# Reading a Binder Interface on a DNA Repair Methyltransferase

The target is methylated-DNA--protein-cysteine methyltransferase from Cyanophyceae, possibly just one domain of it. Enzymes of this family repair alkylated DNA by moving the alkyl group onto one of their own cysteines. The binder is a 76-residue minibinder.

Target sequence: MHLTYTVATSTLGYLLIARTEKGICAVKLGDNQEELVALLKQGFPQAKIQAGESPSPEWVQTILNFIGGIEPHLDLPLDIRGTAFQMQVWQALQKIPYGETRTYAEIAQEIGKPKAVRAVGSACGANPVALVVPCHRVLRSDGKLGGYEWGLTRKKKLLEIEKNNANQC

Starting design: MTLAEAREVLEVFQDPGAGASPEAREEFREAYESPDPAEGIRRLLREREEDADDPDLPEDYRAQIRFYLELLRRRQ

Computed backbone of the complex, before any changes:
């Protein structure tokens, strides 16, 4: 496997985007570029990983515009892999419309495994492609945020941005 | 459970490679930051007993839960 990545700055900190020839395989957020690259290498230990000027300048800008609240749609090609269960969860996440949320329990019910609420949370955390697969749109049944691989502060900001911009549609 | 043991549990479950979900990592951090970290971690481990047998959770995470639950049982 051969992949390229770039790191951009955003209002949510550093944004790492990686792709294969088939599509985006990783999107990560953080405060330290070297840590994000290390996480990418850990997730693809047998891949040839190359820094690039931009794997797709248009995709990077689309994701930056999404974070900035001016682009609500991330219709970007994906190349993601996981267990059958993880793939079911991630597919259900992709159906959550911009500006809406679901609970972990609702996702578990949607995929036909209503008792697997904690496992749904685990699959959300294993999501390799932040934002494009919108795990930030999943909350606890009591309305609390639960978890977010890139930090609850970022999850809260993303939800506020989407709420504000969905009202303008 | 001692404070040092509670710190070890926290560090184990904070490791990105250990398979704990972001929610689980937050739960362990909150338990350790409670007024009594050793008690907080001990309670949380007991509350997560069913995770050890959930086939849809990562094996590394399940193994760590089982390990620390067994340590708690041996100390009663």
């Amino acid at each position: 496997m051969h992949l390229t990545y770039t790191v951009a700055t955003s209002t949510l900190g550093y944004l790492l985007i990686a792709r294969t020839e088939k599509g985006i395989c990783a999107v990560k957020l953080g405060d330290n570029q070297e840590e994000l690259v290390a996480l990418l290498k850990q997730g693809f230990p047998q891949a040839k990983i190359q820094a690039g000027e931009s794997p797709s300048p248009e995709w990077v800008q689309t994701i930056l515009n999404f974070i900035g609240g001016i682009e609500p749609h991330l219709d970007l090609p994906l190349d993601i892999r996981g267990t059958a269960f993880q793939m079911q969860v991630w597919q259900a996440l992709q159906k959550i419309p911009y500006g809406e949320t679901r609970t972990y329990a609702e996702i578990a019910q949607e995929i036909g495994k209503p008792k697997a609420v904690r496992a749904v949370g685990s699959a959300c955390g294993a999501n390799p492609v932040a934002l494009v697969v919108p795990c930030h749109r999943v909350l606890r049944s009591d309305g609390k945020l639960g978890g977010y691989e890139w930090g609850l502060t970022r999850k809260k900001k993303l939800l506020e941005i989407e709420k504000n911009n969905a009202n303008q549609c | 459970m001692t404070l040092a043991e509670a710190r070890e549990v926290l560090e184990v479950f904070q490791d990105p490679g250990a398979g704990a979900s972001p929610e689980a990592r937050e739960e362990f951090r909150e338990a350790y930051e409670s007024p009594d970290p050793a008690e907080g971690i001990r309670r949380l481990l007991r509350e997560r007993e069913e995770d050890a047998d959930d086939p849809d959770l990562p094996e590394d995470y399940r193994a760590q839960i089982r390990f620390y639950l067994e340590l708690l049982r041996r100390r009663q």

Every structure and binding outcome here is a computer prediction; nothing has been measured in a laboratory.

The site combines small helix residues (Ala119, Gly121, Ser122, Gly125, Ala126), a glycine-containing loop (Gly146 to Glu149), and charged residues: Lys115, Arg118 and Arg140 are positive, Glu149 negative. Phe85, Tyr104 and Leu152 add larger surfaces.

In the starting design, binder helix 2 does much of the work. Pro22 packs on Gly125, Gly147, Tyr148 and Glu149, while Arg25 and Glu27 form salt bridges with target Glu149 and Arg118. Each substitution below is made on the best design so far.

## The loop before helix 4, and helix 2

Q: Is Asp56Tyr/Leu57Trp something I'd regret ordering, binding-wise?

A: Probably; predicted binding gets much worse, and the starting design stays the best so far. Asp56 only grazes target Phe85, Ala116 and Ala119, and Leu57 only grazes Arg118, Ala119 and Ser122. With the new side chains, the model finds no pose it trusts. Two bulky aromatic rings may be too large for this part of the loop.

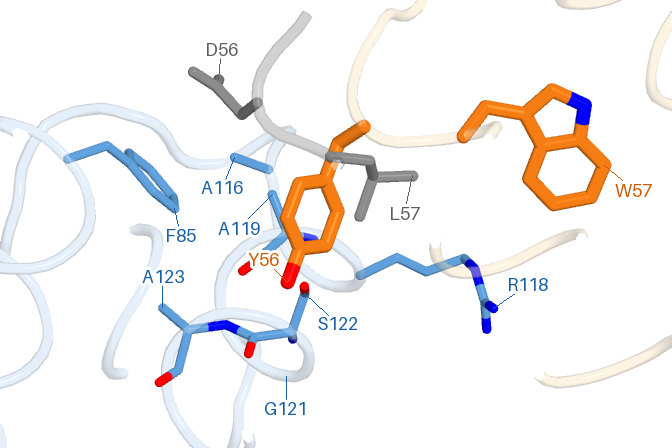
Close-up of Asp56Tyr/Leu57Trp laid onto the earlier design's pose, with old side chains gray, new ones orange and target residues such as Phe85, Arg118 and Ala119 blue. Dashes in these pictures mark polar contacts in a single prediction; some don't hold up in repeat predictions, and the text doesn't count them.

Q: How would you characterise the impact of Glu26Met/Pro58Ala on the bound state?

A: The bound state is predicted to be strongly destabilised, so the starting design remains the best so far. Glu26 packs on target Leu152, and Pro58 lightly touches Ser122; afterwards no reliable pose emerges. Greasy Met26 looks like a fair partner for Leu152, so the contacts don't explain the result, and the pair cannot be separated.

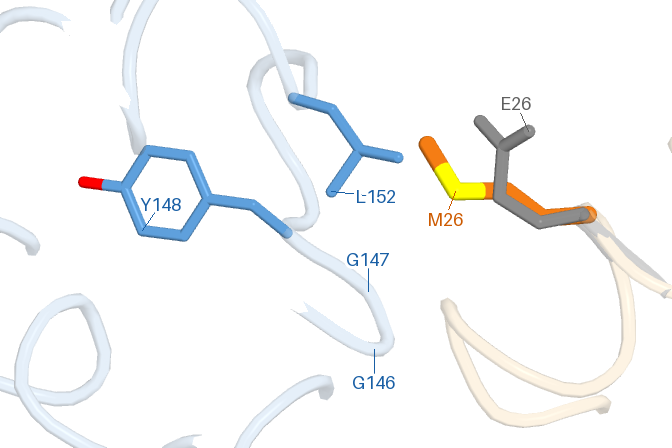
Close-up of Glu26Met laid onto the earlier design's pose, near target Gly146, Gly147, Tyr148 and Leu152.

Q: Is the binding of the binder to the target lower or higher after Asp56Tyr/Pro58Leu?

A: Much lower, by prediction, and the starting design is kept. Asp56 and Pro58 make only light contacts, with Phe85, Ala116 and Ala119 for the first and Ser122 for the second, yet the modelled complex loses its definition. Proline stiffens a backbone in a way leucine cannot, which may matter in this loop.

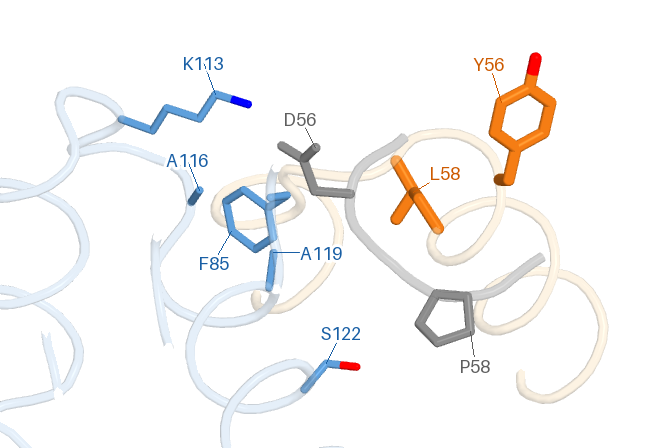
Close-up of Asp56Tyr/Pro58Leu laid onto the earlier design's pose, near target Phe85, Ala116, Ala119 and Ser122.

## Charges facing Glu149 and Arg118

Q: Say whether Arg25Ser/Tyr61Asp raises binding.

A: It doesn't; it is predicted to lower it greatly, and the starting design still leads. Arg25 forms a salt bridge with target Glu149, while Tyr61, on helix 4, has no steady contact in this pose. The variant yields no dependable pose. Serine carries no charge to pair with Glu149, which may be part of the cause.

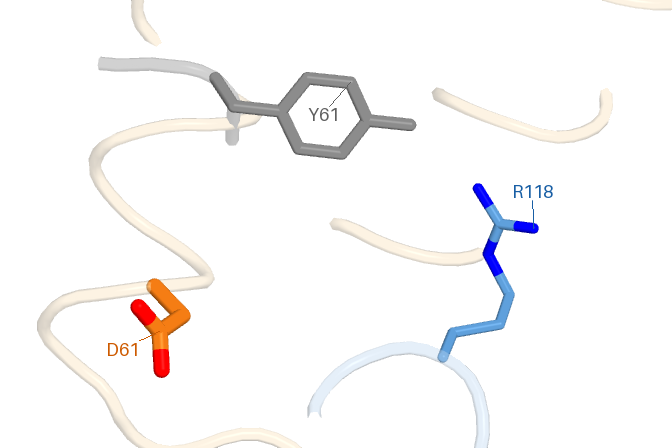
Close-up of Tyr61Asp laid onto the earlier design's pose, near target Arg118.

Q: Please excuse the basic question, but what does Asp51Ser/Tyr61Arg do to affinity for the target?

A: Reduces it sharply, according to the model, so the starting design carries on. Asp51, on helix 3, packs on target Arg118 and forms a salt bridge with it; Tyr61 again starts without a steady contact. No trustworthy pose survives. Uncharged Ser51 cannot replace that salt bridge, a plausible contributor alongside the change at 61.

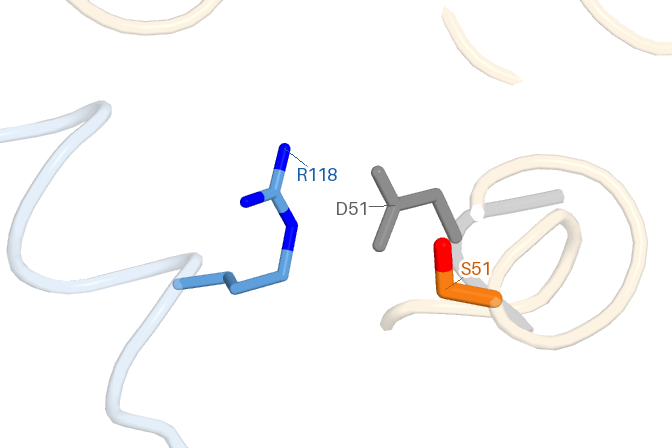
Close-up of Asp51Ser laid onto the earlier design's pose, near target Arg118.

## Residue 21 and the helix 2 face

Q: Is Glu8Leu/Ser21Phe something I'd regret ordering, binding-wise?

A: No, it improves predicted binding by a large margin and becomes the best design so far. Ser21, in the loop before helix 2, packs on target Ser122; Phe21 packs on Ser122, Gly125 and Ala126. The whole pose shifts, and Asp54 and Asp56 gain salt bridges with Lys115 while Leu57 packs on it. Position 8 touches nothing steadily before or after, so the larger surface of Phe21 is the likelier source of the gain, though the two were not tested apart.

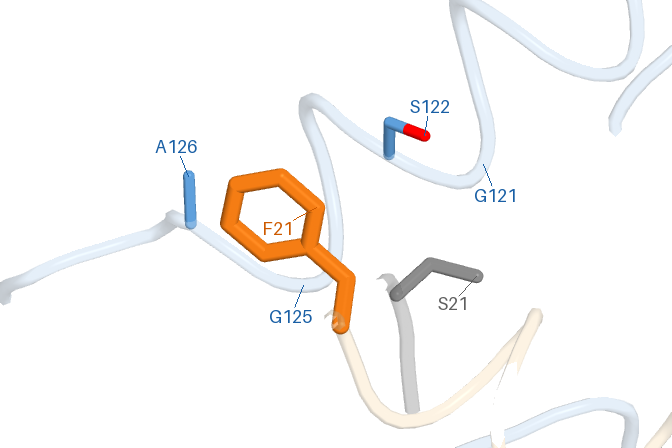
Close-up of Ser21Phe, near target Gly121, Ser122, Gly125 and Ala126.

Q: How would you characterise the impact of Glu23Asp/Glu26Ile on the bound state?

A: The bound state is predicted to be destabilised, so the Phe21 design stays in front. Asp23 keeps the hydrogen bond to target Tyr104 and adds one to the backbone of Gly147, but no longer packs on Gly121 and Gly147. Ile26 still packs on Leu152. Elsewhere, Ala20 gains packing on Ala126, while Arg25 loses its salt bridge with Glu149, Pro22 its packing on Glu149 and Pro58 its packing on Ala116. The shorter reach of aspartate may account for some of this.

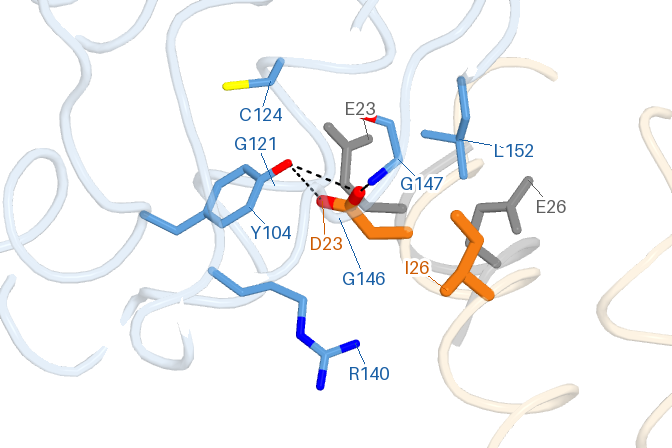
Close-up of Glu23Asp/Glu26Ile, near target Tyr104, Gly121, Gly147 and Leu152.

## Pro58, Asp60 and Tyr61 at the start of helix 4

Q: Is the binding of the binder to the target lower or higher after Pro58Glu/Tyr61Glu?

A: Much lower, by prediction; the Phe21 design is retained. In its shifted pose, Pro58 packs on target Phe85, Ala116 and Ala119, and Tyr61 packs on Arg118, Ala119 and Ser122. With glutamate at both positions, the model cannot place the binder with confidence. Charged side chains are probably poor substitutes where the neighbours include Phe85 and alanines.

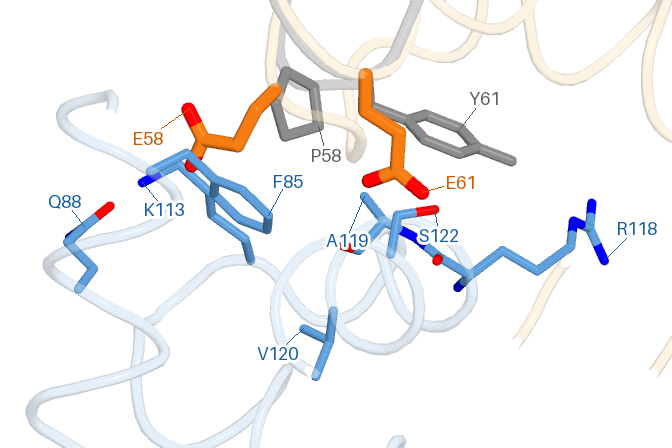
Close-up of Pro58Glu/Tyr61Glu laid onto the earlier design's pose, near target Phe85, Arg118, Ala119 and Ser122.

Q: Say whether Asp60Lys/Tyr61Asp raises binding.

A: It doesn't; predicted binding falls steeply, and the best design so far is unchanged. Asp60 hydrogen-bonds to target Thr83 and packs on it, next to Tyr61 with its contacts to Arg118, Ala119 and Ser122. Once both are replaced, the pose is no longer credible. Losing the broad tyrosine ring is one likely cause, but the change at 60 may also contribute.

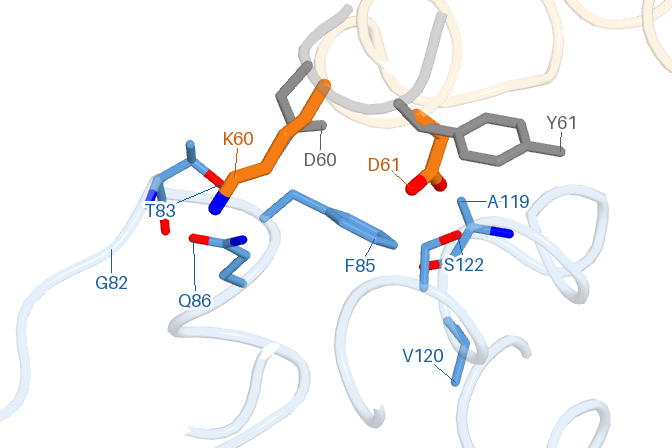
Close-up of Asp60Lys/Tyr61Asp laid onto the earlier design's pose, near target Thr83, Phe85, Ala119 and Ser122.

## Helix 3 over Arg118

Q: Please excuse the basic question, but what does Arg46Ala/Arg48Phe do to affinity for the target?

A: Raises it, the model predicts, and this becomes the best design so far. Arg48 packs on target Arg118 despite their matching positive charges; Phe48 keeps the packing without the repulsion, a likely reason for the gain. Position 46 has no steady contact either way. Phe21 also picks up Gly121, while Asp51 loses its salt bridge with Arg118, evidently an affordable loss here.

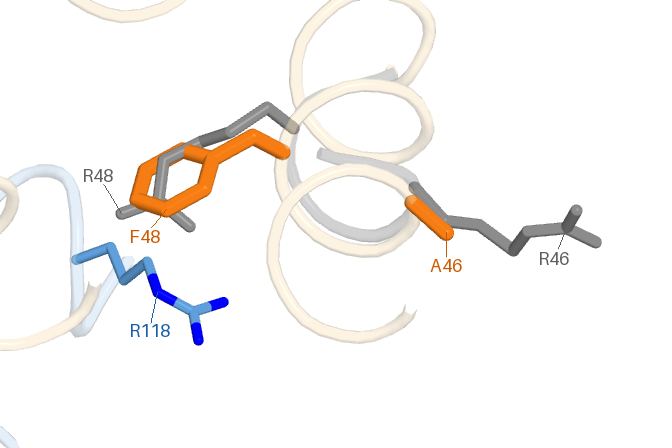
Close-up of Arg46Ala/Arg48Phe, near target Arg118.

## Two approaches to Ser122

Q: Is Ala20Ile/Gln64Leu something I'd regret ordering, binding-wise?

A: Not really; predicted binding is about the same, and the Phe48 design is kept. Ala20 makes only glancing contacts, with Ser122, Gly125, Ala126 and Glu149, and Ile20 holds none steadily. Gln64 hydrogen-bonds to target Ser122, which Leu64 merely brushes. Asp51 regains its salt bridge with Arg118 as Glu47 stops packing there, so gains and losses may roughly cancel.

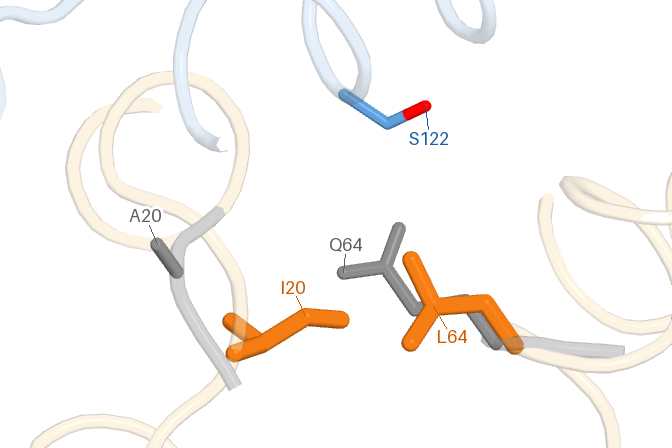
Close-up of Ala20Ile/Gln64Leu, with the old binder laid onto the new pose, near target Ser122.

## Acidic residues between Arg118 and Arg140

Q: How would you characterise the impact of Glu27Asp/Phe48Met on the bound state?

A: The bound state is predicted to be destabilised, leaving the Phe48 design in the lead. Glu27 forms a salt bridge with target Arg118; Asp27 pairs with Arg140 instead. Met48 still packs on Arg118, and Asp51 regains its salt bridge there, but Glu47 loses its packing. Aspartate's shorter side chain may explain the switch of partner, though Met48 could share the blame.

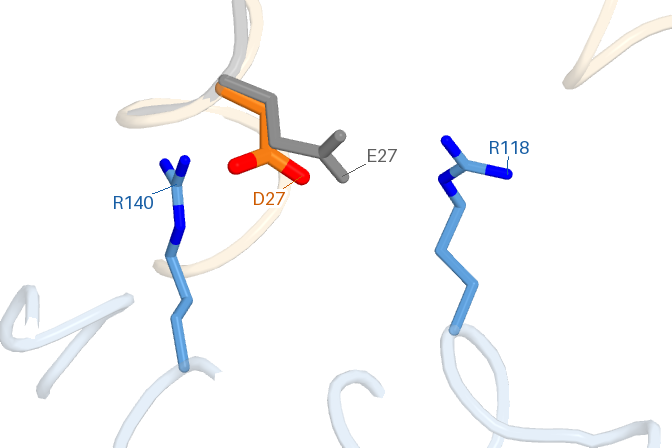
Close-up of Glu27Asp, near target Arg118 and Arg140.

Q: Is the binding of the binder to the target lower or higher after Glu27Asp/Tyr61Arg?

A: Much lower, by prediction, so the Phe48 design holds its place. Glu27 gives up its salt bridge with Arg118, and Tyr61 its packing on Arg118, Ala119 and Ser122, with no convincing pose in return. Arginine lacks tyrosine's aromatic ring, which may weigh heavily at 61.

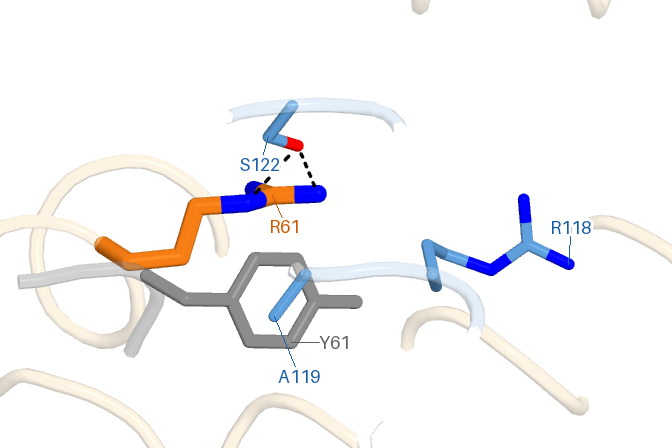
Close-up of Tyr61Arg, near target Arg118, Ala119 and Ser122.

Q: Say whether Glu30Asp/Tyr61Ile raises binding.

A: It doesn't; it is predicted to lower it severely, and the Phe48 design continues. Glu30 forms a salt bridge with target Arg140, and Tyr61 packs as before; the variant leaves the model without a clear pose. Ile61 is greasy but smaller and not aromatic, so hydrophobicity alone may not be enough here.

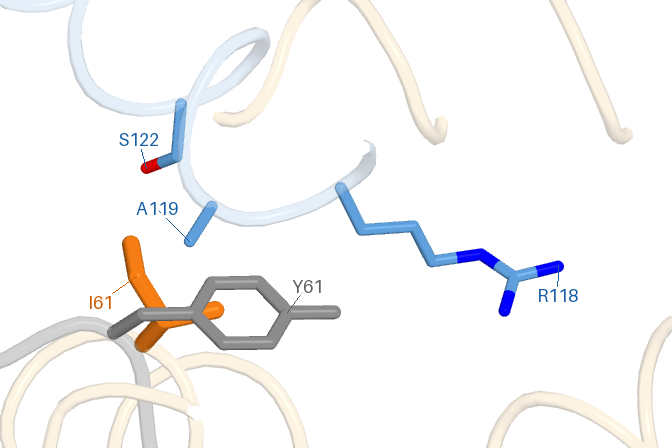
Close-up of Tyr61Ile, near target Arg118, Ala119 and Ser122.

Q: Please excuse the basic question, but what does Glu30Asp/Pro58Arg do to affinity for the target?

A: Reduces it drastically in the model, and the Phe48 design stands. The salt bridge from Glu30 to Arg140 and the packing of Pro58 on Phe85, Ala116 and Ala119 both belong to a pose that can no longer be modelled confidently. Flexible, charged arginine is probably a poor replacement for compact proline, though Asp30 may add to the damage.

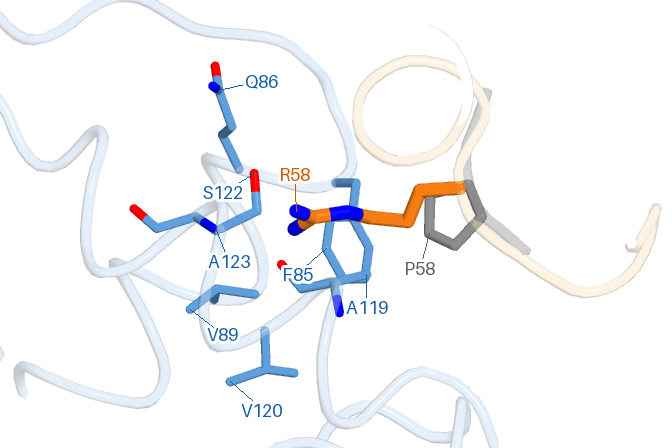
Close-up of Pro58Arg laid onto the earlier design's pose, near target Phe85, Ala119 and Ser122.

## The complete interface

The best design overall carries Glu8Leu, Ser21Phe, Arg46Ala and Arg48Phe. It is predicted to bind far better than the starting design, in a confidently modelled pose.

Final design: MTLAEARLVLEVFQDPGAGAFPEAREEFREAYESPDPAEGIRRLLAEFEEDADDPDLPEDYRAQIRFYLELLRRRQ

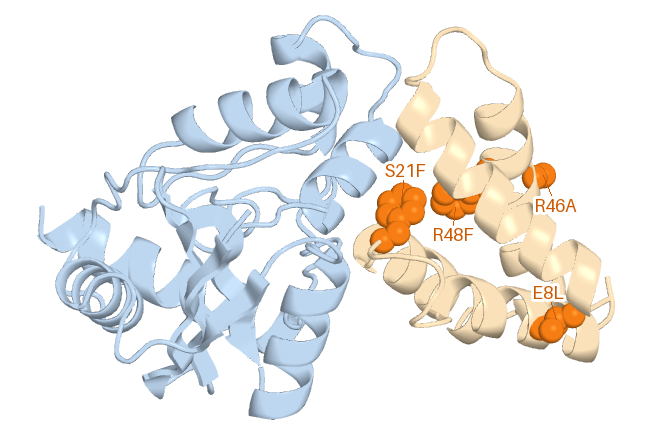
The whole final complex, with the target pale blue, the binder pale orange and the side chains that differ from the start shown as orange spheres.

## What this target wants from a binder

The predictions favor an aromatic side chain at 21, over target Gly121 and Ser122, and another at 48, against Arg118. Both arrived with a second substitution, but at positions without steady contacts.

They also favor keeping Tyr61 and Pro58. Aspartate, glutamate, arginine and isoleucine all fail at 61, as do alanine, leucine, glutamate and arginine at 58. Each was tested alongside another change, so the pattern is strong but not proof.

Around the positive residues, acids suit the binder: Glu27 and Glu47 for Arg118, Glu30 for Arg140, and Asp54 and Asp56 for Lys115. Shortening Glu27 or Glu30 to aspartate appears only in losing designs, never alone. Glu23 and Asp60 add hydrogen bonds to Tyr104 and Thr83, while Gln64 looks more negotiable.

What to avoid, on this evidence, is a positive side chain facing Arg118, bulky aromatics at 56, and any casual replacement of Pro58 or Tyr61.